# Editing a minibinder against an amphioxus TNF-family protein

How can a helical binder grip a face of β-strands where aromatic and greasy side chains lie beside polar and charged ones? It must cover the former without stranding the latter away from water. The target here is tumor necrosis factor ligand superfamily member 13B-like isoform X1 from Branchiostoma lanceolatum, and the binder has 93 residues. Nothing was measured in a lab: every structure and outcome is computed.

Target sequence: MDSKSSSTWVHIAAKSDSGDHTVTIERGHGVLADHWKKIRSNKFSLDHGKLEVKEEGDYYIYSQVQYMENEKNAYTTNHTVMVAGKHGGPDHFLTCVHEMYGFPPYKTCFTAGMRKLHKKDVVYLHVPCDGCAISLDHDTTFFGLMKLT

Starting binder: DEEERDREIIREFLRDFSELFREFFEFRSERARRSRRGRRERFSREDFDFFLPEFLEIYKEFKPLVSSRRARRLLKRIFESFREFLEFIFRRE

Computed backbone of the complex, before any changes:
């Protein structure tokens, strides 16, 4: 199912390549640059997993990542919603943390919040783990923005 | 001041919305993954009709707590935006 947008909101779903429903994150490549479905919008643009807003305003920002057990290793998972501006390095806006103990084999982590964004700010997810398996199913891993003002 | 107080109330409102939103998405994701019969259906209109009143109750609870007309309008916009978004996610034919 494709990602969707309008003039006031955008929903960006993970992309499953042919036959592959998961990806394993390696060596801090946790932006998942090639694993997001494209959008069509005149108010937002998506480039390699980084979503640029074209209008200033207060936004509700949400995300969910579903982690999958990949062998019987216990590990701590997290993802962070990042916001980066014209003149600053990325801010860690929201963090979602979950521990994996081998059972159950799937865990979801949802986080959301409201933040003012400026024109040309970018929003993206960062999964800083090494070796985490992430579901690429569209209804399990996604993020989005909803312009409130 | 009044604006800061209203902002705090709006933040709490969004927190309650987000918790219910999380329950909704988690419910949807878990059913899709755990169905042993292999027939995980898309989320139905009945499921949407179950969750929407819960969001409405949260909105009704917080609406009288904000002081300014601008804050009341913002809460209403937030609720309406969520309703539109939920309807989009559920897509009817």
């Amino acid at each position: 199912m494709d990602s969707k947008s309008s003039s006031t909101w955008v929903h960006i779903a993970a992309k499953s390549d042919s036959g592959d429903h998961t990806v394993t994150i390696e060596r801090g490549h946790g932006v998942l640059a090639d694993h997001w479905k494209k959008i069509r919008s005149n108010k937002f643009s998506l480039d390699h997993g980084k979503l640029e807003v074209k209008e200033e305003g207060d936004y509700y920002i949400y995300s969910q990542v579903q982690y999958m057990e990949n062998e019987k290793n216990a590990y701590t998972t997290n993802h962070t919603v990042m916001v980066a501006g014209k003149h600053g390095g990325p801010d860690h806006f929201l963090t979602c943390v979950h521990e994996m103990y081998g059972f159950p084999p799937y865990k979801t982590c949802f986080t959301a919040g409201m933040r003012k964004l400026h024109k040309k700010d970018v929003v993206y997810l960062h999964v800083p783990c090494d070796g985490c398996a992430i579901s690429l199913d569209h209804d399990t891993t996604f993020f989005g923005l909803m312009k409130l003002t | 001041d009044e604006e800061e107080r209203d902002r705090e109330i709006i933040r709490e409102f969004l927190r309650d919305f987000s918790e219910l939103f999380r329950e909704f998405f988690e419910f949807r994701s878990e059913r899709a993954r755990r169905s042993r019969r292999g027939r995980r259906e898309r989320f139905s209109r009945e499921d949407f009709d179950f969750f929407l009143p819960e969001f409405l109750e949260i909105y009704k609870e917080f609406k009288p707590l904000v002081s300014s007309r601008r804050a009341r309008r913002l809460l209403k916009r937030i609720f309406e935006s969520f309703r539109e978004f939920l309807e989009f996610i559920f897509r009817r034919e």

The starting design is the first running best. Residues belong to the binder unless marked as the target's.

## Round 1: R22A, A32R, I78F

Problem: In helix 1, R22 rests on target F110 and A32 grazes target D139. In helix 3, I78 meets target L148. What do these edits do?

Solution: The set is predicted to be advantageous and becomes the running best. A22 still meets target F110, R32 forms salt bridges with target D137 and D139, and F78 reaches target Y60 as well as L148. Charge pairing and fuller packing may both help, though neither is isolated.

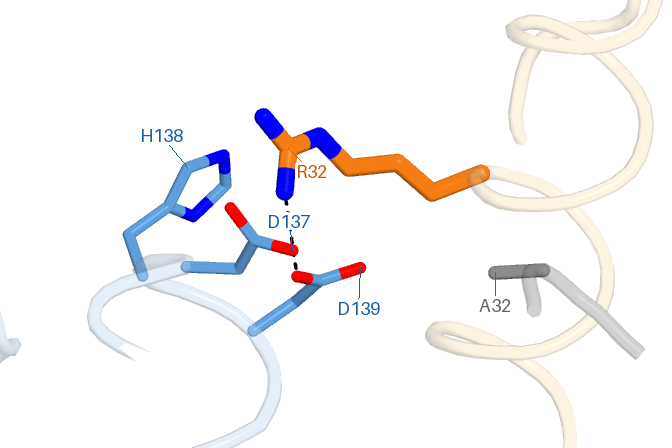
A32R beside target D137, H138 and D139, with the old side chain gray, the new one orange and target residues blue. The close-ups each come from a single predicted structure, whose polar contacts are dashed; the text goes by what most predictions agree on, which may be fewer bonds.

## Round 2: I10A, S29I, R92Q

Problem: I10 touches target M114, S29 hydrogen-bonds to the backbone of target D139, and R92 lies against target I39. Do these contacts matter?

Solution: The edits are predicted to be tolerated, but are not kept. A10 and Q92 lose contact, while I29 meets target T140. The old contacts seem dispensable.

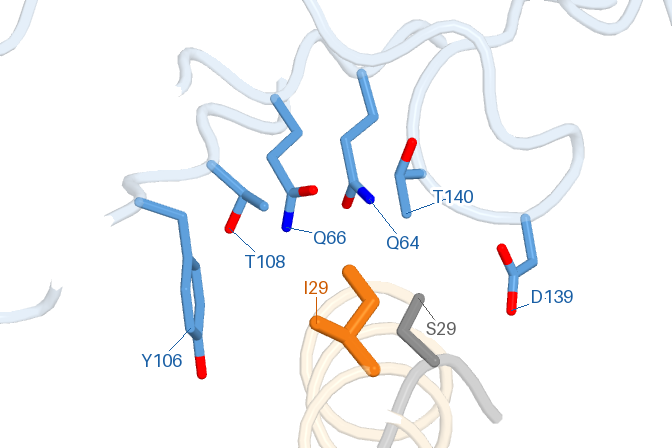
S29I near target Q64, Q66, D139 and T140.

## Round 3: L14R, R36L, R92E

Problem: L14 sits against target Y60 and M114, loop residue R36 has no regular partner, and R92 touches target I39. How does the variant rank?

Solution: It ranks far lower and is dropped. With no reliable pose, its contacts are unknown. One plausible cause is the charge that R14 brings to a hydrophobic patch.

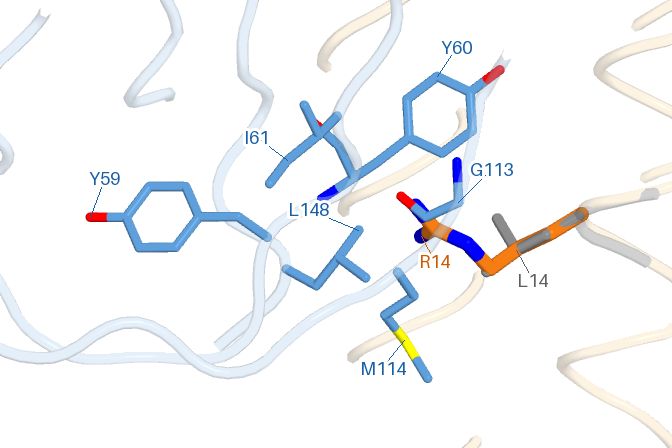
L14R overlaid on the earlier design's pose, near target Y60, M114 and L148.

## Round 4: R73H, R77D, F78W

Problem: R73 brushes target M1, R77 brushes target L148 and T149, and F78 covers target Y60 and L148. What follows?

Solution: These edits are predicted to be severely damaging and are discarded. No trustworthy pose emerges. Tryptophan may be too bulky here, though the two lost arginines could also matter.

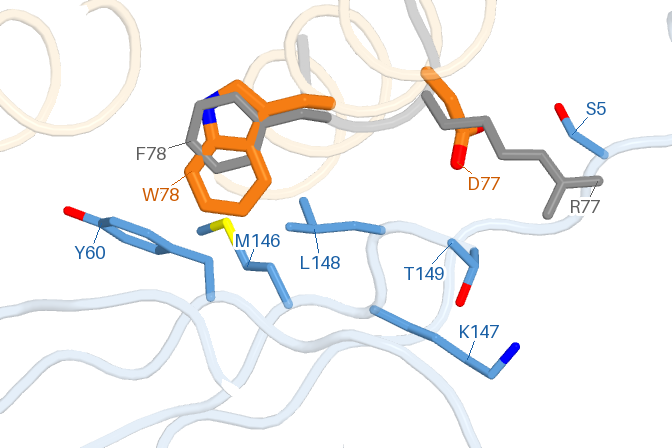
F78W and R77D overlaid on the earlier design's pose, near target Y60, M146, L148 and T149.

## Round 5: E19R, R40A, R91N

Problem: E19 in helix 1, R40 in a loop and R91 in helix 3 all lack lasting target contacts. Can editing them matter?

Solution: The variant is predicted to bind more tightly and becomes the running best. The new residues also stay clear of the target, so contacts do not explain the gain.

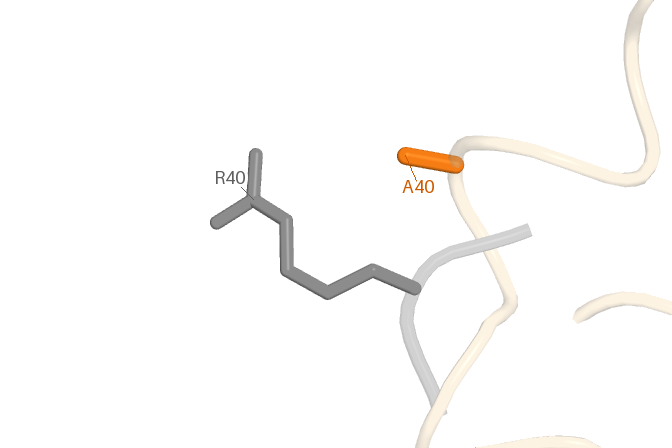
R40A with the old binder laid onto the new pose and no target residue close enough to draw.

## Round 6: R77K, S81I, F85R

Problem: R77 skims target L148, S81 skims target S7, T8, W9 and K147, and F85 covers target W9, H11 and M146. How does this trio fare?

Solution: It ranks about level, and the running best stands. K77 meets target L148, I81 meets target W9 and M146, and R85 retains only target W9. Packing by I81 may offset what position 85 loses.

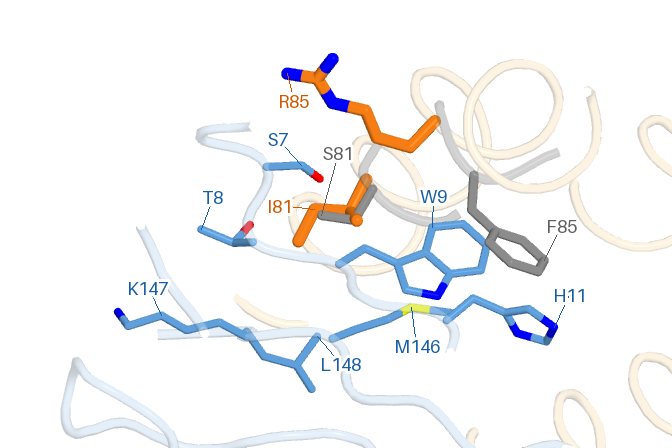
F85R and S81I near target W9, H11 and M146.

## Round 7: L14V, R28V, E84M

Problem: L14 contacts target Y60 and M114, R28 grazes target H138 and D139, and E84 hydrogen-bonds to target S7 and W9. What is the effect?

Solution: The edits are predicted to impair binding and are dropped. V14 keeps both partners and V28 still grazes target D139, but M84 only brushes target K4 and S5. A greasy residue may suit that polar edge poorly.

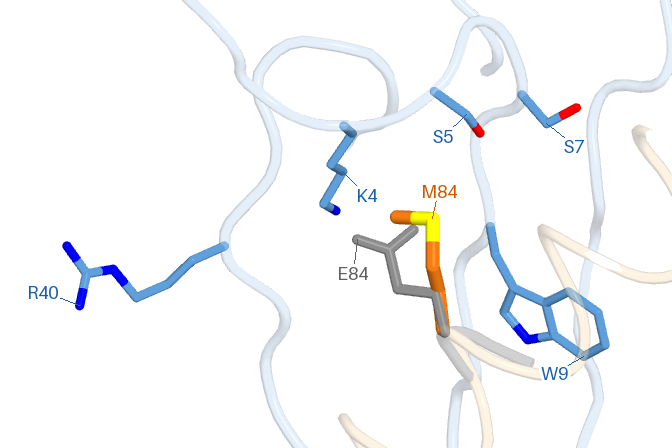
E84M near target K4, S5, S7 and W9.

## Round 8: A22V, L74V, E84N

Problem: A22 touches target F110, L74 touches target L148, and E84 bonds to target S7 and W9. How do the replacements compare?

Solution: Predicted binding is essentially unchanged, so none is kept. Both valines preserve their contacts, while N84 merely skims target W9. The hydrogen bonds of E84 therefore appear optional.

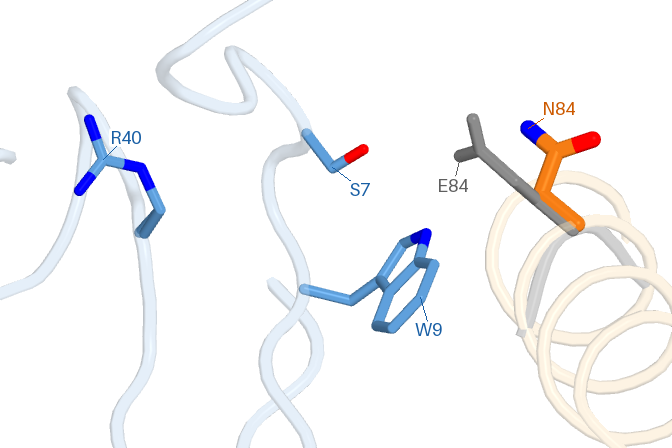
E84N near target S7, W9 and R40.

## Round 9: E30I, F82Y, F88M

Problem: E30 hydrogen-bonds to target Y106, F82 rests on target M146, and F88 lies against target W9 and I39. What happens?

Solution: The variant is predicted to bind more weakly and is set aside. I30 loses contact, Y82 only grazes target W9, and M88 moves to target H11. Any of these changes could contribute.

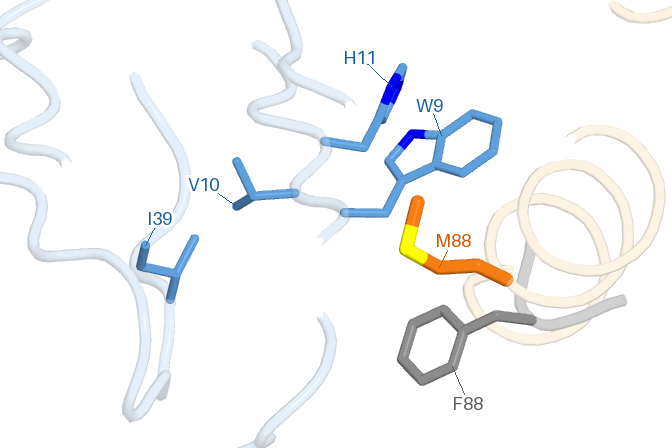
F88M near target W9, H11 and I39.

## Round 10: S18A, E84L, F85H

Problem: S18 hydrogen-bonds to target Y60, E84 bonds to target S7 and W9, and F85 covers target W9, H11 and M146. Where does this set rank?

Solution: Far lower, and it is discarded. The pose shifts, A18 cannot make the hydrogen bond, L84 loses contact, and H85 misses target M146. Losing polar anchors in both helices may unsettle the fit.

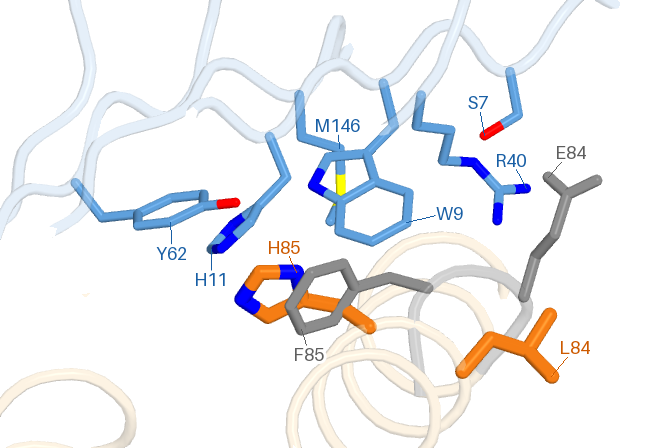
F85H and E84L near target S7, W9, H11 and M146.

## Round 11: F88L, I89A, E93D

Problem: F88 meets target W9 and I39, I89 brushes target I39, and terminal E93 hydrogen-bonds to target H138. What does shortening all three do?

Solution: It is predicted to be damaging, so the running best stays. L88 touches target W9 and R40, while A89 and D93 lose contact, probably through reduced reach.

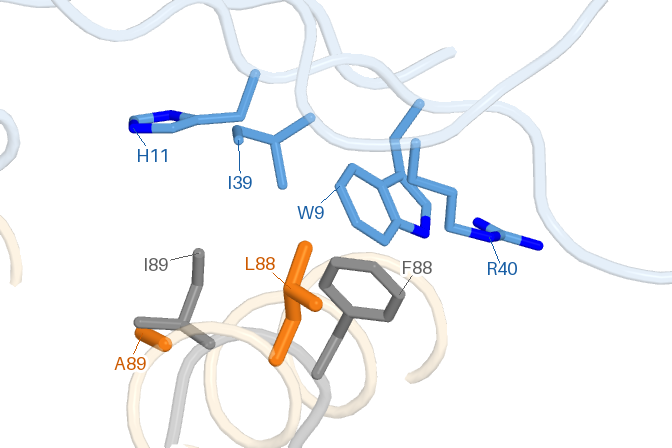
F88L and I89A near target W9, H11, I39 and R40.

## Round 12: F78Y, S81A, F85M

Problem: F78 covers target Y60, M146 and L148, S81 skims the target around W9, and F85 covers target W9, H11 and M146. What results?

Solution: The set is predicted to impair binding greatly and is dropped. The pose moves, and Y78 leaves target Y60 and hydrogen-bonds to the backbone of target L148. A81 makes only glancing contacts, and M85 meets target W9 and Y62. Together with round 4, this suggests that position 78 has little room beyond phenylalanine.

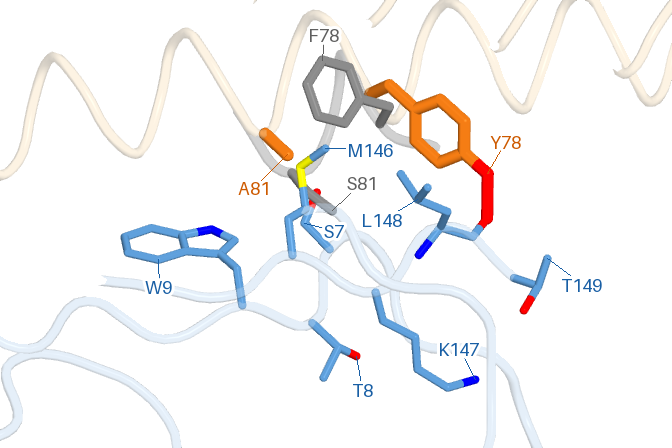
F78Y and S81A near target W9, M146 and L148.

## Round 13: F25Y, F82L, E84Q

Problem: F25 lies on target F142, F82 lies on target M146, and E84 bonds to target S7 and W9. Does the ranking move?

Solution: Hardly, and the edits are not kept. Y25 adds target D139, L82 switches to target W9, and Q84 loses contact. As in round 8, a polar amide at position 84 seems acceptable.

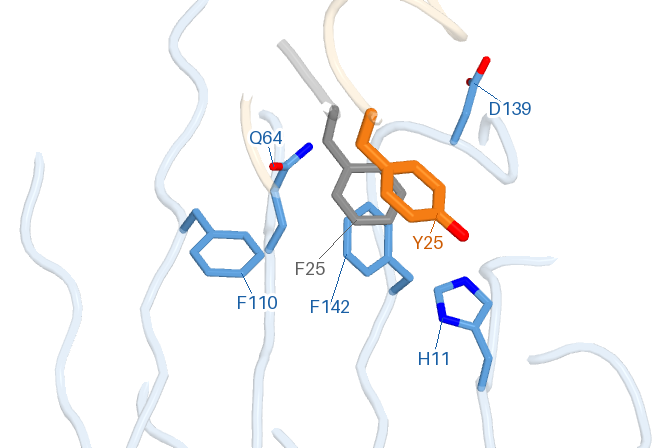
F25Y near target F110, D139 and F142.

## Round 14: R19P, R28V, S81I

Problem: R19 has no target partner, R28 grazes target H138 and D139, and S81 skims the target around W9. What is predicted?

Solution: The variant ranks much lower and is discarded. P19 makes no contact, V28 grazes target D139, and I81 meets target W9 and M146, as in the tolerated round 6. Proline probably disrupts helix 1, though R28V also appeared in the unfavorable round 7.

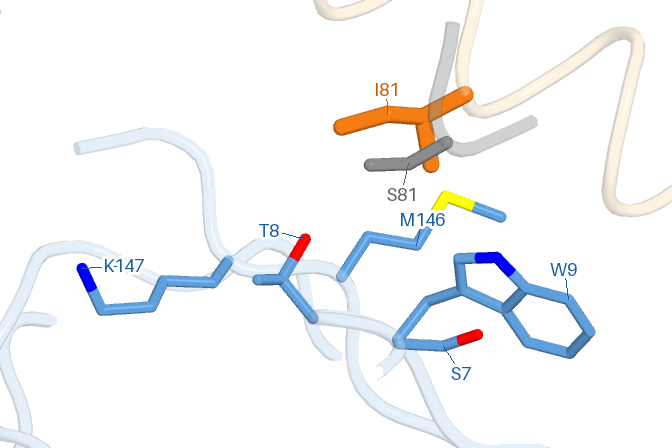
S81I near target W9, M146 and K147.

## Round 15: E26R, F85M, F88E

Problem: E26 hydrogen-bonds to target T108, F85 covers target W9, H11 and M146, and F88 meets target W9 and I39. How does this combination do?

Solution: It is predicted to be tolerated, leaving the running best in place. R26 loses contact, but M85 keeps all three partners, so F85M alone is unlikely to explain round 12. E88 touches target W9 and forms a salt bridge with target R40, perhaps compensating for the lost ring.

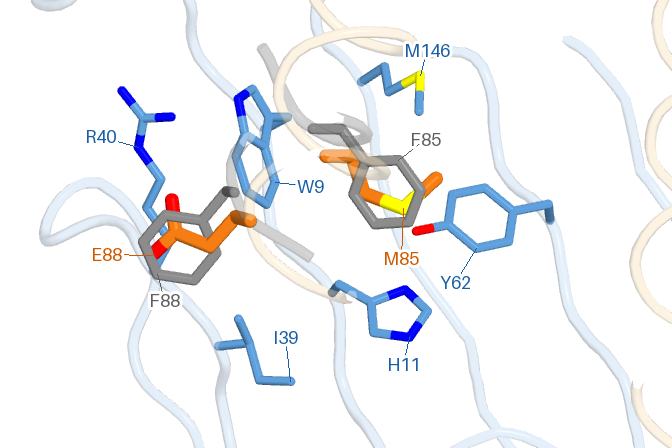
F85M and F88E near target W9, H11, R40 and M146.

## The final design

The overall best comes from round 5 and carries E19R, R22A, A32R, R40A, I78F and R91N. It ranks far higher than the start, with a confidently predicted interface.

Final binder: DEEERDREIIREFLRDFSRLFAEFFEFRSERRRRSRRGRAERFSREDFDFFLPEFLEIYKEFKPLVSSRRARRLLKRFFESFREFLEFIFNRE

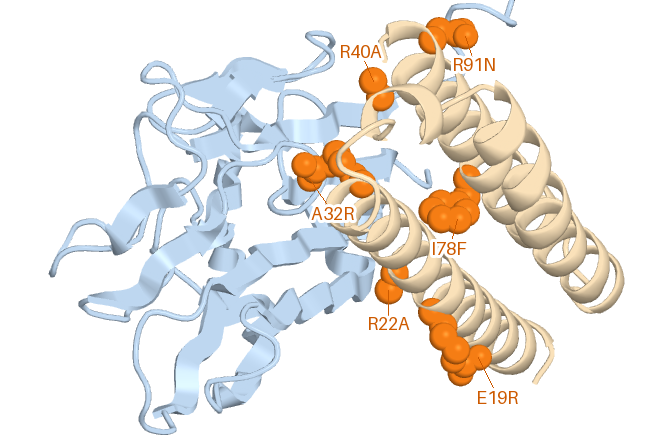
The final complex, with the target pale blue, the binder pale orange and side chains that differ from the start as orange spheres.

## What this target wants

The predictions favor a hydrophobic center: L14, F21 and F25 over target M114, Y60, Y62, F110 and F142, with L74, F78, F82 and F85 along target L148, M146 and W9. Around it they favor polar partners, notably S18 for target Y60 and R32 for target D137 and D139. Position 84 does best when polar, position 85 can accept methionine or arginine, and position 88 suits phenylalanine or a glutamate that reaches target R40.

Because the edits came in groups, the cautions are inferences. The predictions disfavor charge at 14, rings larger than phenylalanine at 78, greasy residues at 84, valine at 28, proline within helix 1, and shortening positions 88, 89 and 93 together.